The target was a DUF4178 domain-containing protein from Spirochaetota: MGFLKRLFGVPEKKKTDVIKRTPMNIKVGDIVIYYEIDYEVLAVIDWVDDGFMWKEYKFQQTPKETCWLSAEVDDGSIGLVFYTLVKDFPYQNNFPKELTYNGKKYFLEEKGTASGSLTSRAGIQSYKCAYQDYISEDETSYLSIEDYGGELEISTGISIRESELNILPGE

The starting binder was a nanobody, numbered sequentially along its chain: QVQLQESGGGLVEAGGSLRLSCLGSGLFSRLRIVGWFRQAPGKEREFVASISKSGGTTNYADSVKGRFTISRDNAKNTVYLQMSSLKPEDTAVYYCAGKRWRRPPVWGQGTQVTVSS

The two are predicted to dock like this:
């Protein structure tokens, strides 16, 4: 191993591993580029139930414009859904099994609760929601009503491909 | 809302066979993956086998590989677990579970499998 060619002070078998970002290891402070819009990642939610795990990310384009990315690995591929917040939802309570929003008809798919943890610049905290999920008639769009301890959040979502994202590690 | 119902459990001698069925209702086609889990008394629930929506990808726990086969019939909204070469340690309540994108799994009520020596 030691020989006259050995450059002093530096092992030649040293390998530099670059840890690539995927939609499953996005961190707070990373930048995600989607269709030429830069989003700062504000929070990571790690959801867990009976050994099943999935992630959600809170993205911010501007201080008043946030959205979510849902990410889950299944059978070696990554499924992604990009959610945009709904601001003027026409239903207030007693959400029906069928509803119409923005010209699309949605059917109730499932209600339930989910638990996990949220990581942000403020730290890590327990995170829980009650949800009511809908799927559009043509199955191209999701609509979710989520209750975070009395605070409702409504969103619509579409499936996207990993190739549509560029993930830049933050500092 | 998807509901899952297991059937086909029972008492069988070691070395014997059973076929479990998981019948889905509602939006069963929306489940991306369906699997079998089992729980013996005093133990934690453990993974047994899973199958993708298309049926093209299957996974098995090491303890059942070569003895159990999972299959799916989408026309009947049913997933099957064919169990062969059964052992007393396979005794458990067997649960069917389905996983949608983004949310916790949906569980059936369970069916008892008892393997006598």
């Amino acid at each position: 191993m030691g020989f006259l060619k050995r450059l002093f002070g530096v092992p030649e078998k040293k390998k530099t591993d670059v840890i690539k970002r995927t939609p499953m290891n996005i961190k707070v402070g990373d930048i995600v580029i989607y269709y030429e819009i830069d989003y700062e990642v504000l929070a990571v939610i790690d959801w867990v139930d009976d050994g099943f795990m999935w992630k959600e990310y809170k993205f911010q384009q501007t201080p008043k414009e946030t959205c979510w990315l849902s990410a889950e690995v299944d059978d070696g591929s990554i499924g992604l859904v990009f959610y945009t917040l709904v601001k003027d939802f026409p239903y207030q309570n007693n959400f029906p099994k069928e509803l119409t929003y923005n010209g699309k008809k949605y059917f109730l798919e499932e209600k339930g609760t989910a638990s996990g943890s949220l990581t942000s610049r403020a730290g890590i905290q327990s995170y829980k929601c009650a949800y009511q999920d809908y799927i559009s008639e043509d199955e191209t769009s999701y609509l979710s009503i989520e209750d975070y301890g009395g605070e409702l959040e409504i969103s619509t979502g579409i499936s996207i491909r990993e190739s549509e994202l560029n993930i830049l590690p933050g500092e | 809302q998807v509901q899952l119902q297991e059937s086909g459990g029972g008492l069988v001698e070691a070395g014997g066979s059973l076929r479990l069925s998981c019948l889905g209702s509602g939006l069963f086609s929306r489940l991306r993956i369906v699997g079998w889990f089992r729980q013996a008394p005093g133990k934690e629930r453990e993974f047994v086998a899973s199958i993708s929506k298309s049926g093209g990808t299957t996974n098995y726990a090491d303890s059942v590989k070569g003895r159990f086969t999972i299959s799916r019939d989408n026309a009947k909204n049913t997933v099957y677990l064919q169990m062969s070469s059964l052992k007393p340690e396979d005794t458990a309540v067997y649960y069917c579970a389905g996983k949608r994108w983004r949310r916790p799994p949906v569980w059936g009520q369970g069916t008892q499998v008892t393997v006598s020596s």

Every structure and binding outcome described here was computed, not measured.

The first mutant, I33Y/T57G, ranked far lower than the starting nanobody, which remained the incumbent. I33 in CDR1 had only grazed target D74, and T57 in CDR2 had only grazed target D75. Such light contacts did not explain why the mutant could no longer be placed reliably.

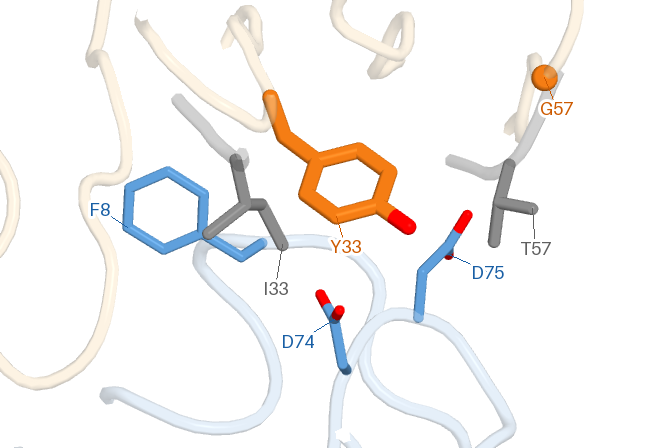
I33Y/T57G near target F8, D74 and D75, with old side chains gray, new ones orange and target residues blue. The close-ups each come from a single predicted structure, whose polar contacts are dashed; some don't hold up in repeat predictions, and the text doesn't count them.

With R100Y/W101Y in CDR3, predicted affinity was essentially unchanged. Y100 still lay against target E109 and E110, and Y101 against target E72 and G79. The arginine's salt bridges to target E109, E110 and D133 were gone, suggesting that this particular charge was dispensable.

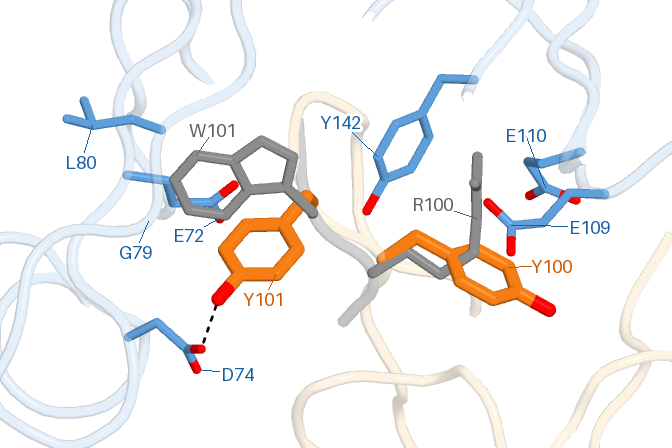
R100Y/W101Y beside target E72, G79, E109 and E110.

L27F/R32S, in CDR1, was predicted to diminish binding. F27 reached target I135 as well as E109, but S32 offered only a hydrogen bond to target D74, where arginine had formed salt bridges with E72 and D74. Binder R100 also lost its hold on target E109. Those losses may have outweighed the added packing.

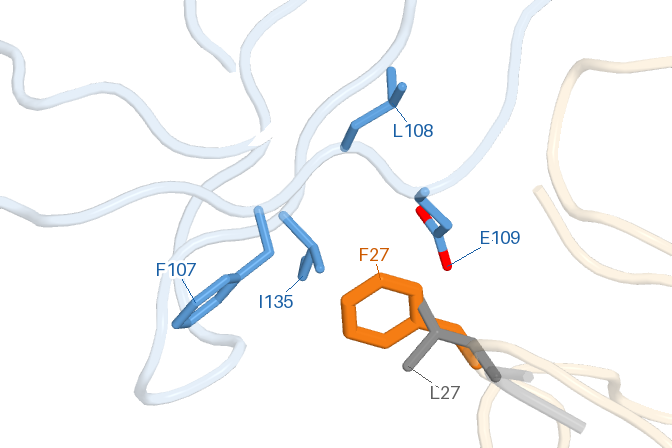
L27F beside target F107, L108, E109 and I135.

Computed binding went down sharply with R102S/R103N. In the incumbent's CDR3, R102 formed salt bridges with target E56 and E146, and R103 with target D133 and E146. Short, neutral side chains probably could not satisfy this acidic cluster, and no dependable pose emerged.

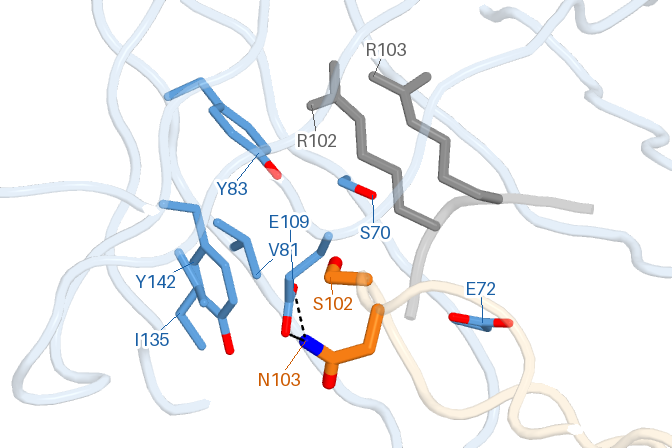
R102S/R103N with target S70, E72, Y83 and Y142.

R30Y/K99S ranked far lower, leaving the binder's position uncertain. R30 in CDR1 had paired with target E109 and E139, while K99 in CDR3 had paired with target E72 and rested against F52 and W54. Losing either positive side chain could have been responsible.

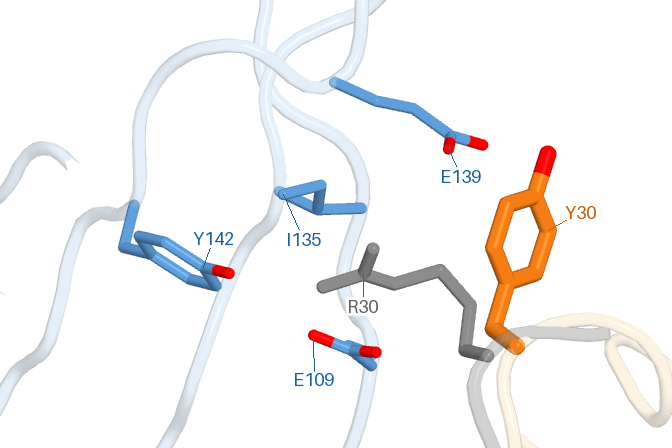
R30Y, overlaid on the incumbent's pose, near target E109, I135 and E139.

For L27M/P105A, computed binding held about level. M27 added contacts with target F107 and I135. In CDR3, A105 kept the proline's contact with target F52 and exchanged packing against target D49 for a backbone hydrogen bond. Both edits seemed tolerated, but neither was kept.

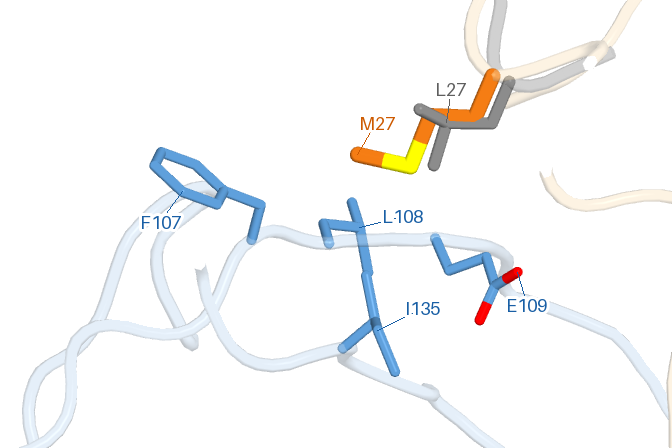
L27M beside target F107, E109 and I135.

Predicted affinity decreased steeply with R102K/R103K, and the mutant found no convincing pose. Lysine preserved the charge but lacked arginine's flat guanidinium group, which can donate hydrogen bonds in several directions. Since R102 had also hydrogen-bonded to target Y83 and S144, the site probably needed that geometry as well as charge.

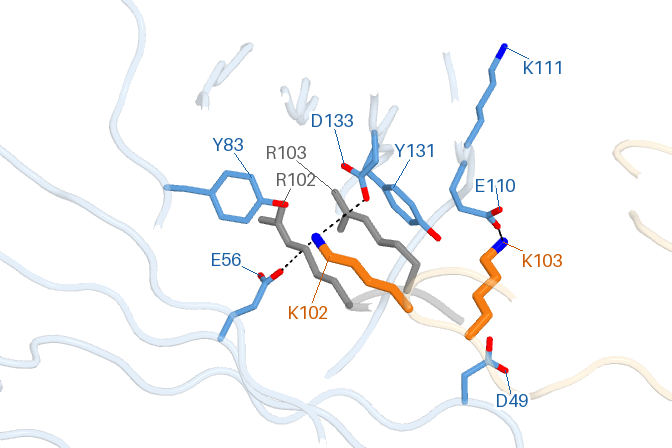
R102K/R103K with target E56, Y83, Y131 and D133.

R32Y/R102E was predicted to diminish binding greatly. It removed the charge that had paired with target E72 and D74, and put an acid where R102 had faced target E56 and E146. Repulsion was a plausible cause, though the modelled complex was too uncertain to show it.

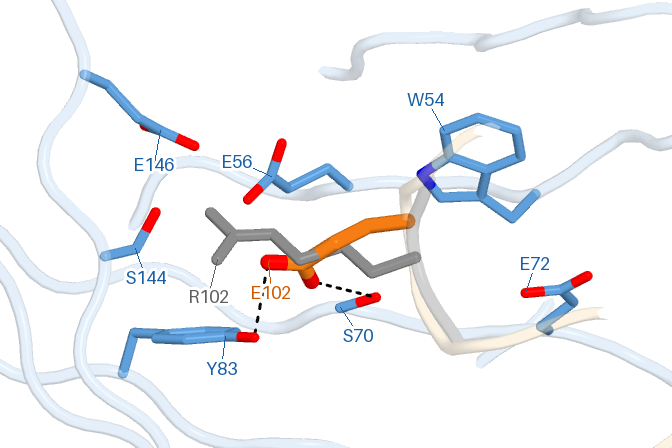
R102E with target W54, E56, E72 and E146.

The mutant R103L/P105N ranked far lower and could not be positioned with confidence. Leucine could not reproduce the salt bridges from R103 to target D133 and E146, and asparagine replaced a proline resting on target D49 and F52. The earlier tolerance of alanine at binder position 105 pointed toward the arginine, without clearing asparagine.

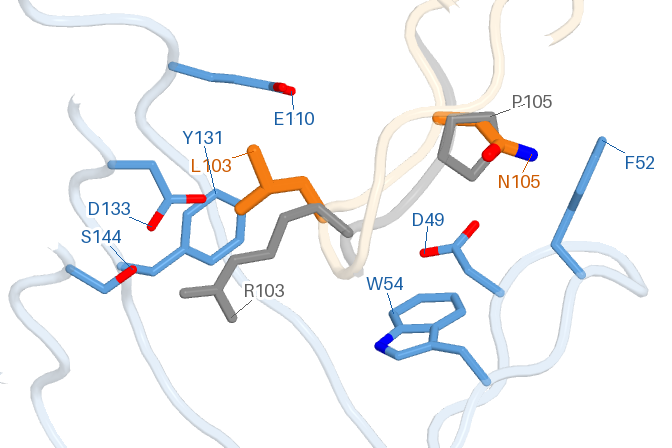
R103L/P105N, overlaid on the incumbent's pose, near target D49, F52, Y131 and D133.

With R30N/T57L, computed binding went down a long way, and no trustworthy pose remained. Asparagine lacked the reach and charge that had linked R30 to target E109 and E139, whereas T57 had hardly met the target. R30 again looked important, although it was never edited alone.

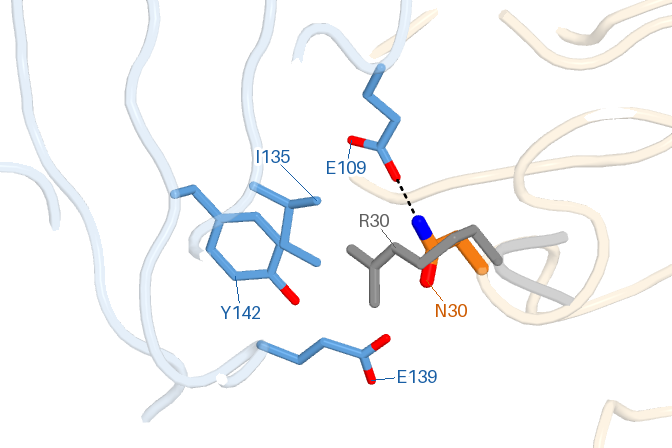
R30N with target E109, I135, E139 and Y142.

Predicted affinity decreased for T57M/N59L in CDR2. M57 settled against target D75, while L59, like the asparagine before it, made no lasting contact. Elsewhere, binder R100 lost its salt bridge to target E109. A greasy side chain may have been a poor neighbor for the aspartate.

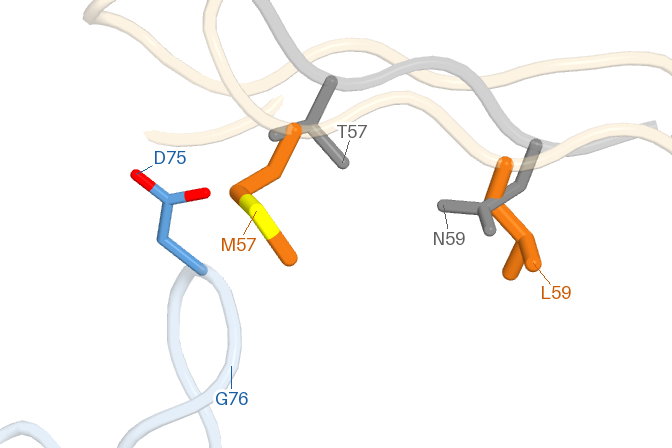
T57M/N59L near target D75 and G76.

R100F/W101F ranked higher and became the incumbent. F100 stayed against target E109 and E110 without the salt bridges. Where tryptophan had met only target E72 and G79, F101 also reached S70, A71, L80 and V81, and binder R103 gained a hydrogen bond to target S144. Tyrosines at the same two positions had made little difference, so rings without hydroxyls seemed to fit better, perhaps by seating more deeply at 101.

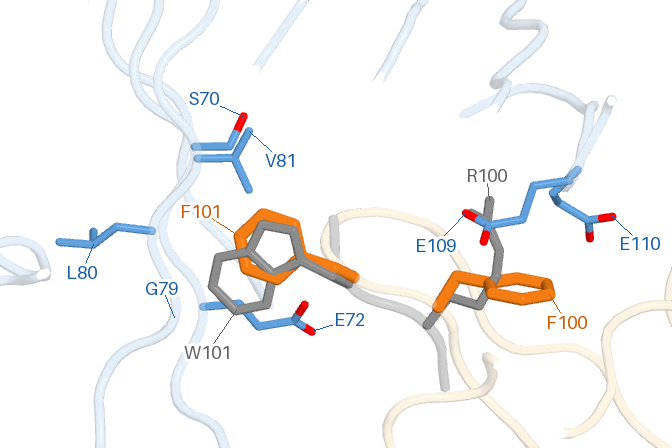
R100F/W101F among target S70, E72, L80, V81, E109 and E110.

Against this new incumbent, F100Y/R103E was predicted to diminish binding severely. The mutant had no reliable pose. Tyrosine at binder position 100, beside target E109 and E110, had been tolerated before, so the likelier cause was reversing the charge that faced target D133 and E146.

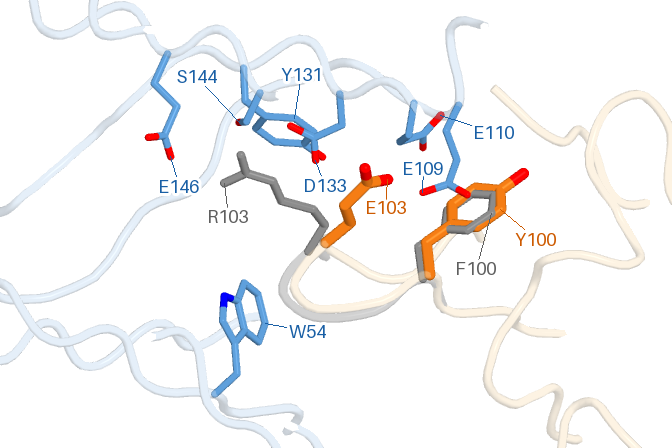
F100Y/R103E, overlaid on the incumbent's pose, near target E109, E110, D133 and E146.

For K53R/F101R, predicted affinity decreased greatly, and the binder's placement became doubtful. K53 in CDR2 had made no regular contact, but F101 had nestled against a patch including target A71, L80 and V81. Despite the acids nearby, that patch probably could not accommodate a buried charge.

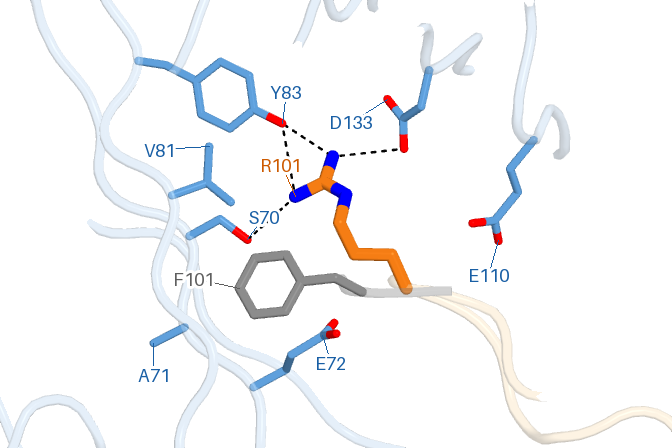
F101R with target S70, A71, E72 and V81.

T57I/F101W ranked lower. I57 lay against target D75, as threonine did in this incumbent. The restored tryptophan touched target D74 but lost S70 and A71, and binder R30 lost packing against target E109 and E139. This fitted a preference for the smaller ring, although isoleucine may have contributed.

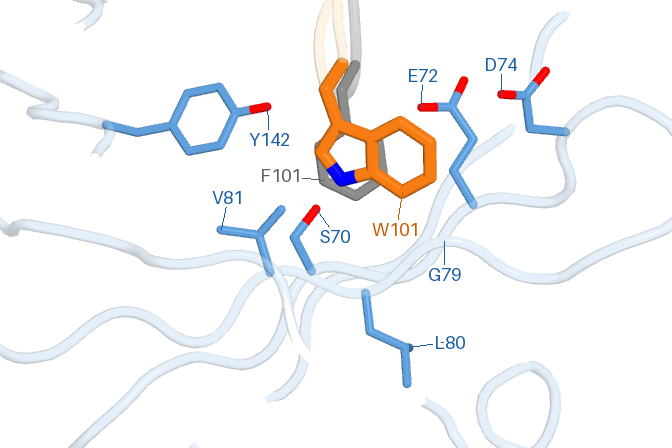
F101W among target S70, E72, D74, L80 and V81.

Computed binding went up with L27F/T57G, and both edits were carried forward. F27 added target F107 and I135 to the leucine's contact with E109, while G57 eased away from target D75. Binder R103 lost its hydrogen bond to target S144. Broader hydrophobic packing plausibly helped, but each edit had appeared in a lower-ranking mutant, so any benefit seemed to depend on the surrounding sequence.

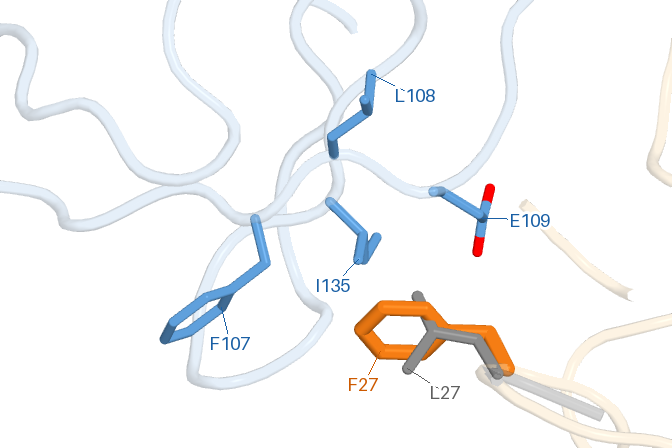
L27F with target F107, L108, E109 and I135.

R32S/I33Y was predicted to boost binding, and this mutant took over as incumbent. S32 gave up the salt bridge to target D74, but Y33 reached target F52, where isoleucine had made no consistent contact. The binder's Q1 and V2 engaged target E110, and its R102 gained a salt bridge to target D133. Aromatic packing and these adjustments may have repaid the lost charge.

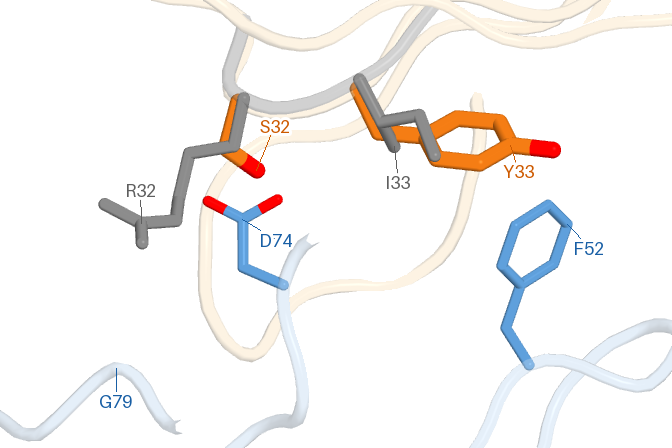
R32S/I33Y near target F52, D74 and G79.

That mutant was the best design overall. Carrying L27F/R32S/I33Y/T57G/R100F/W101F, it ranked far higher than the start and had a confidently predicted interface.

Its sequence was: QVQLQESGGGLVEAGGSLRLSCLGSGFFSRLSYVGWFRQAPGKEREFVASISKSGGGTNYADSVKGRFTISRDNAKNTVYLQMSSLKPEDTAVYYCAGKFFRRPPVWGQGTQVTVSS

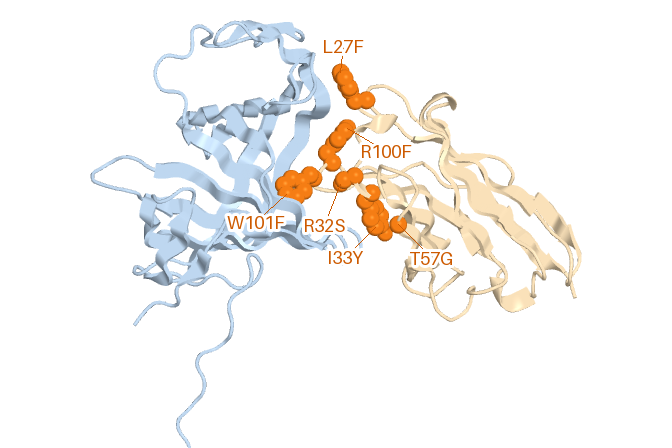
The final complex, with the target pale blue, the binder pale orange and side chains that differ from the start as orange spheres.

Taken together, the predictions favored precisely placed positive charges against this acidic target, with aromatic packing around them. At the center were the binder's R102 and R103, facing target E56, D133 and E146. Binder R30 paired with target E109 and E139, and binder K99 with target E72. Every mutant that altered one of these four ranked far lower, although edits always came in pairs.

Around them, the predictions favored phenylalanine at binder position 101 against target A71, L80 and V81, at 100 along target E109 and E110, and at 27 beside target F107 and I135. Tyrosine at 33 joined binder F37 against target F52, accompanied by a small serine at 32. Glycine at 57 ended up with a backbone hydrogen bond to target D75. Binder P104, against target W54 and Y131, and binder W107, against target D50, also supported the interface but were never varied.

The predictions argued against replacing the central arginine pair, even with lysines, and, more tentatively, against a charge or a larger ring at binder position 101 and bulky hydrophobic residues at 57. They also favored giving edits a second chance: I33Y/T57G and L27F/R32S both ranked lower on the starting nanobody, yet all four edits entered the best design in different pairings, once F100 and F101 were in place.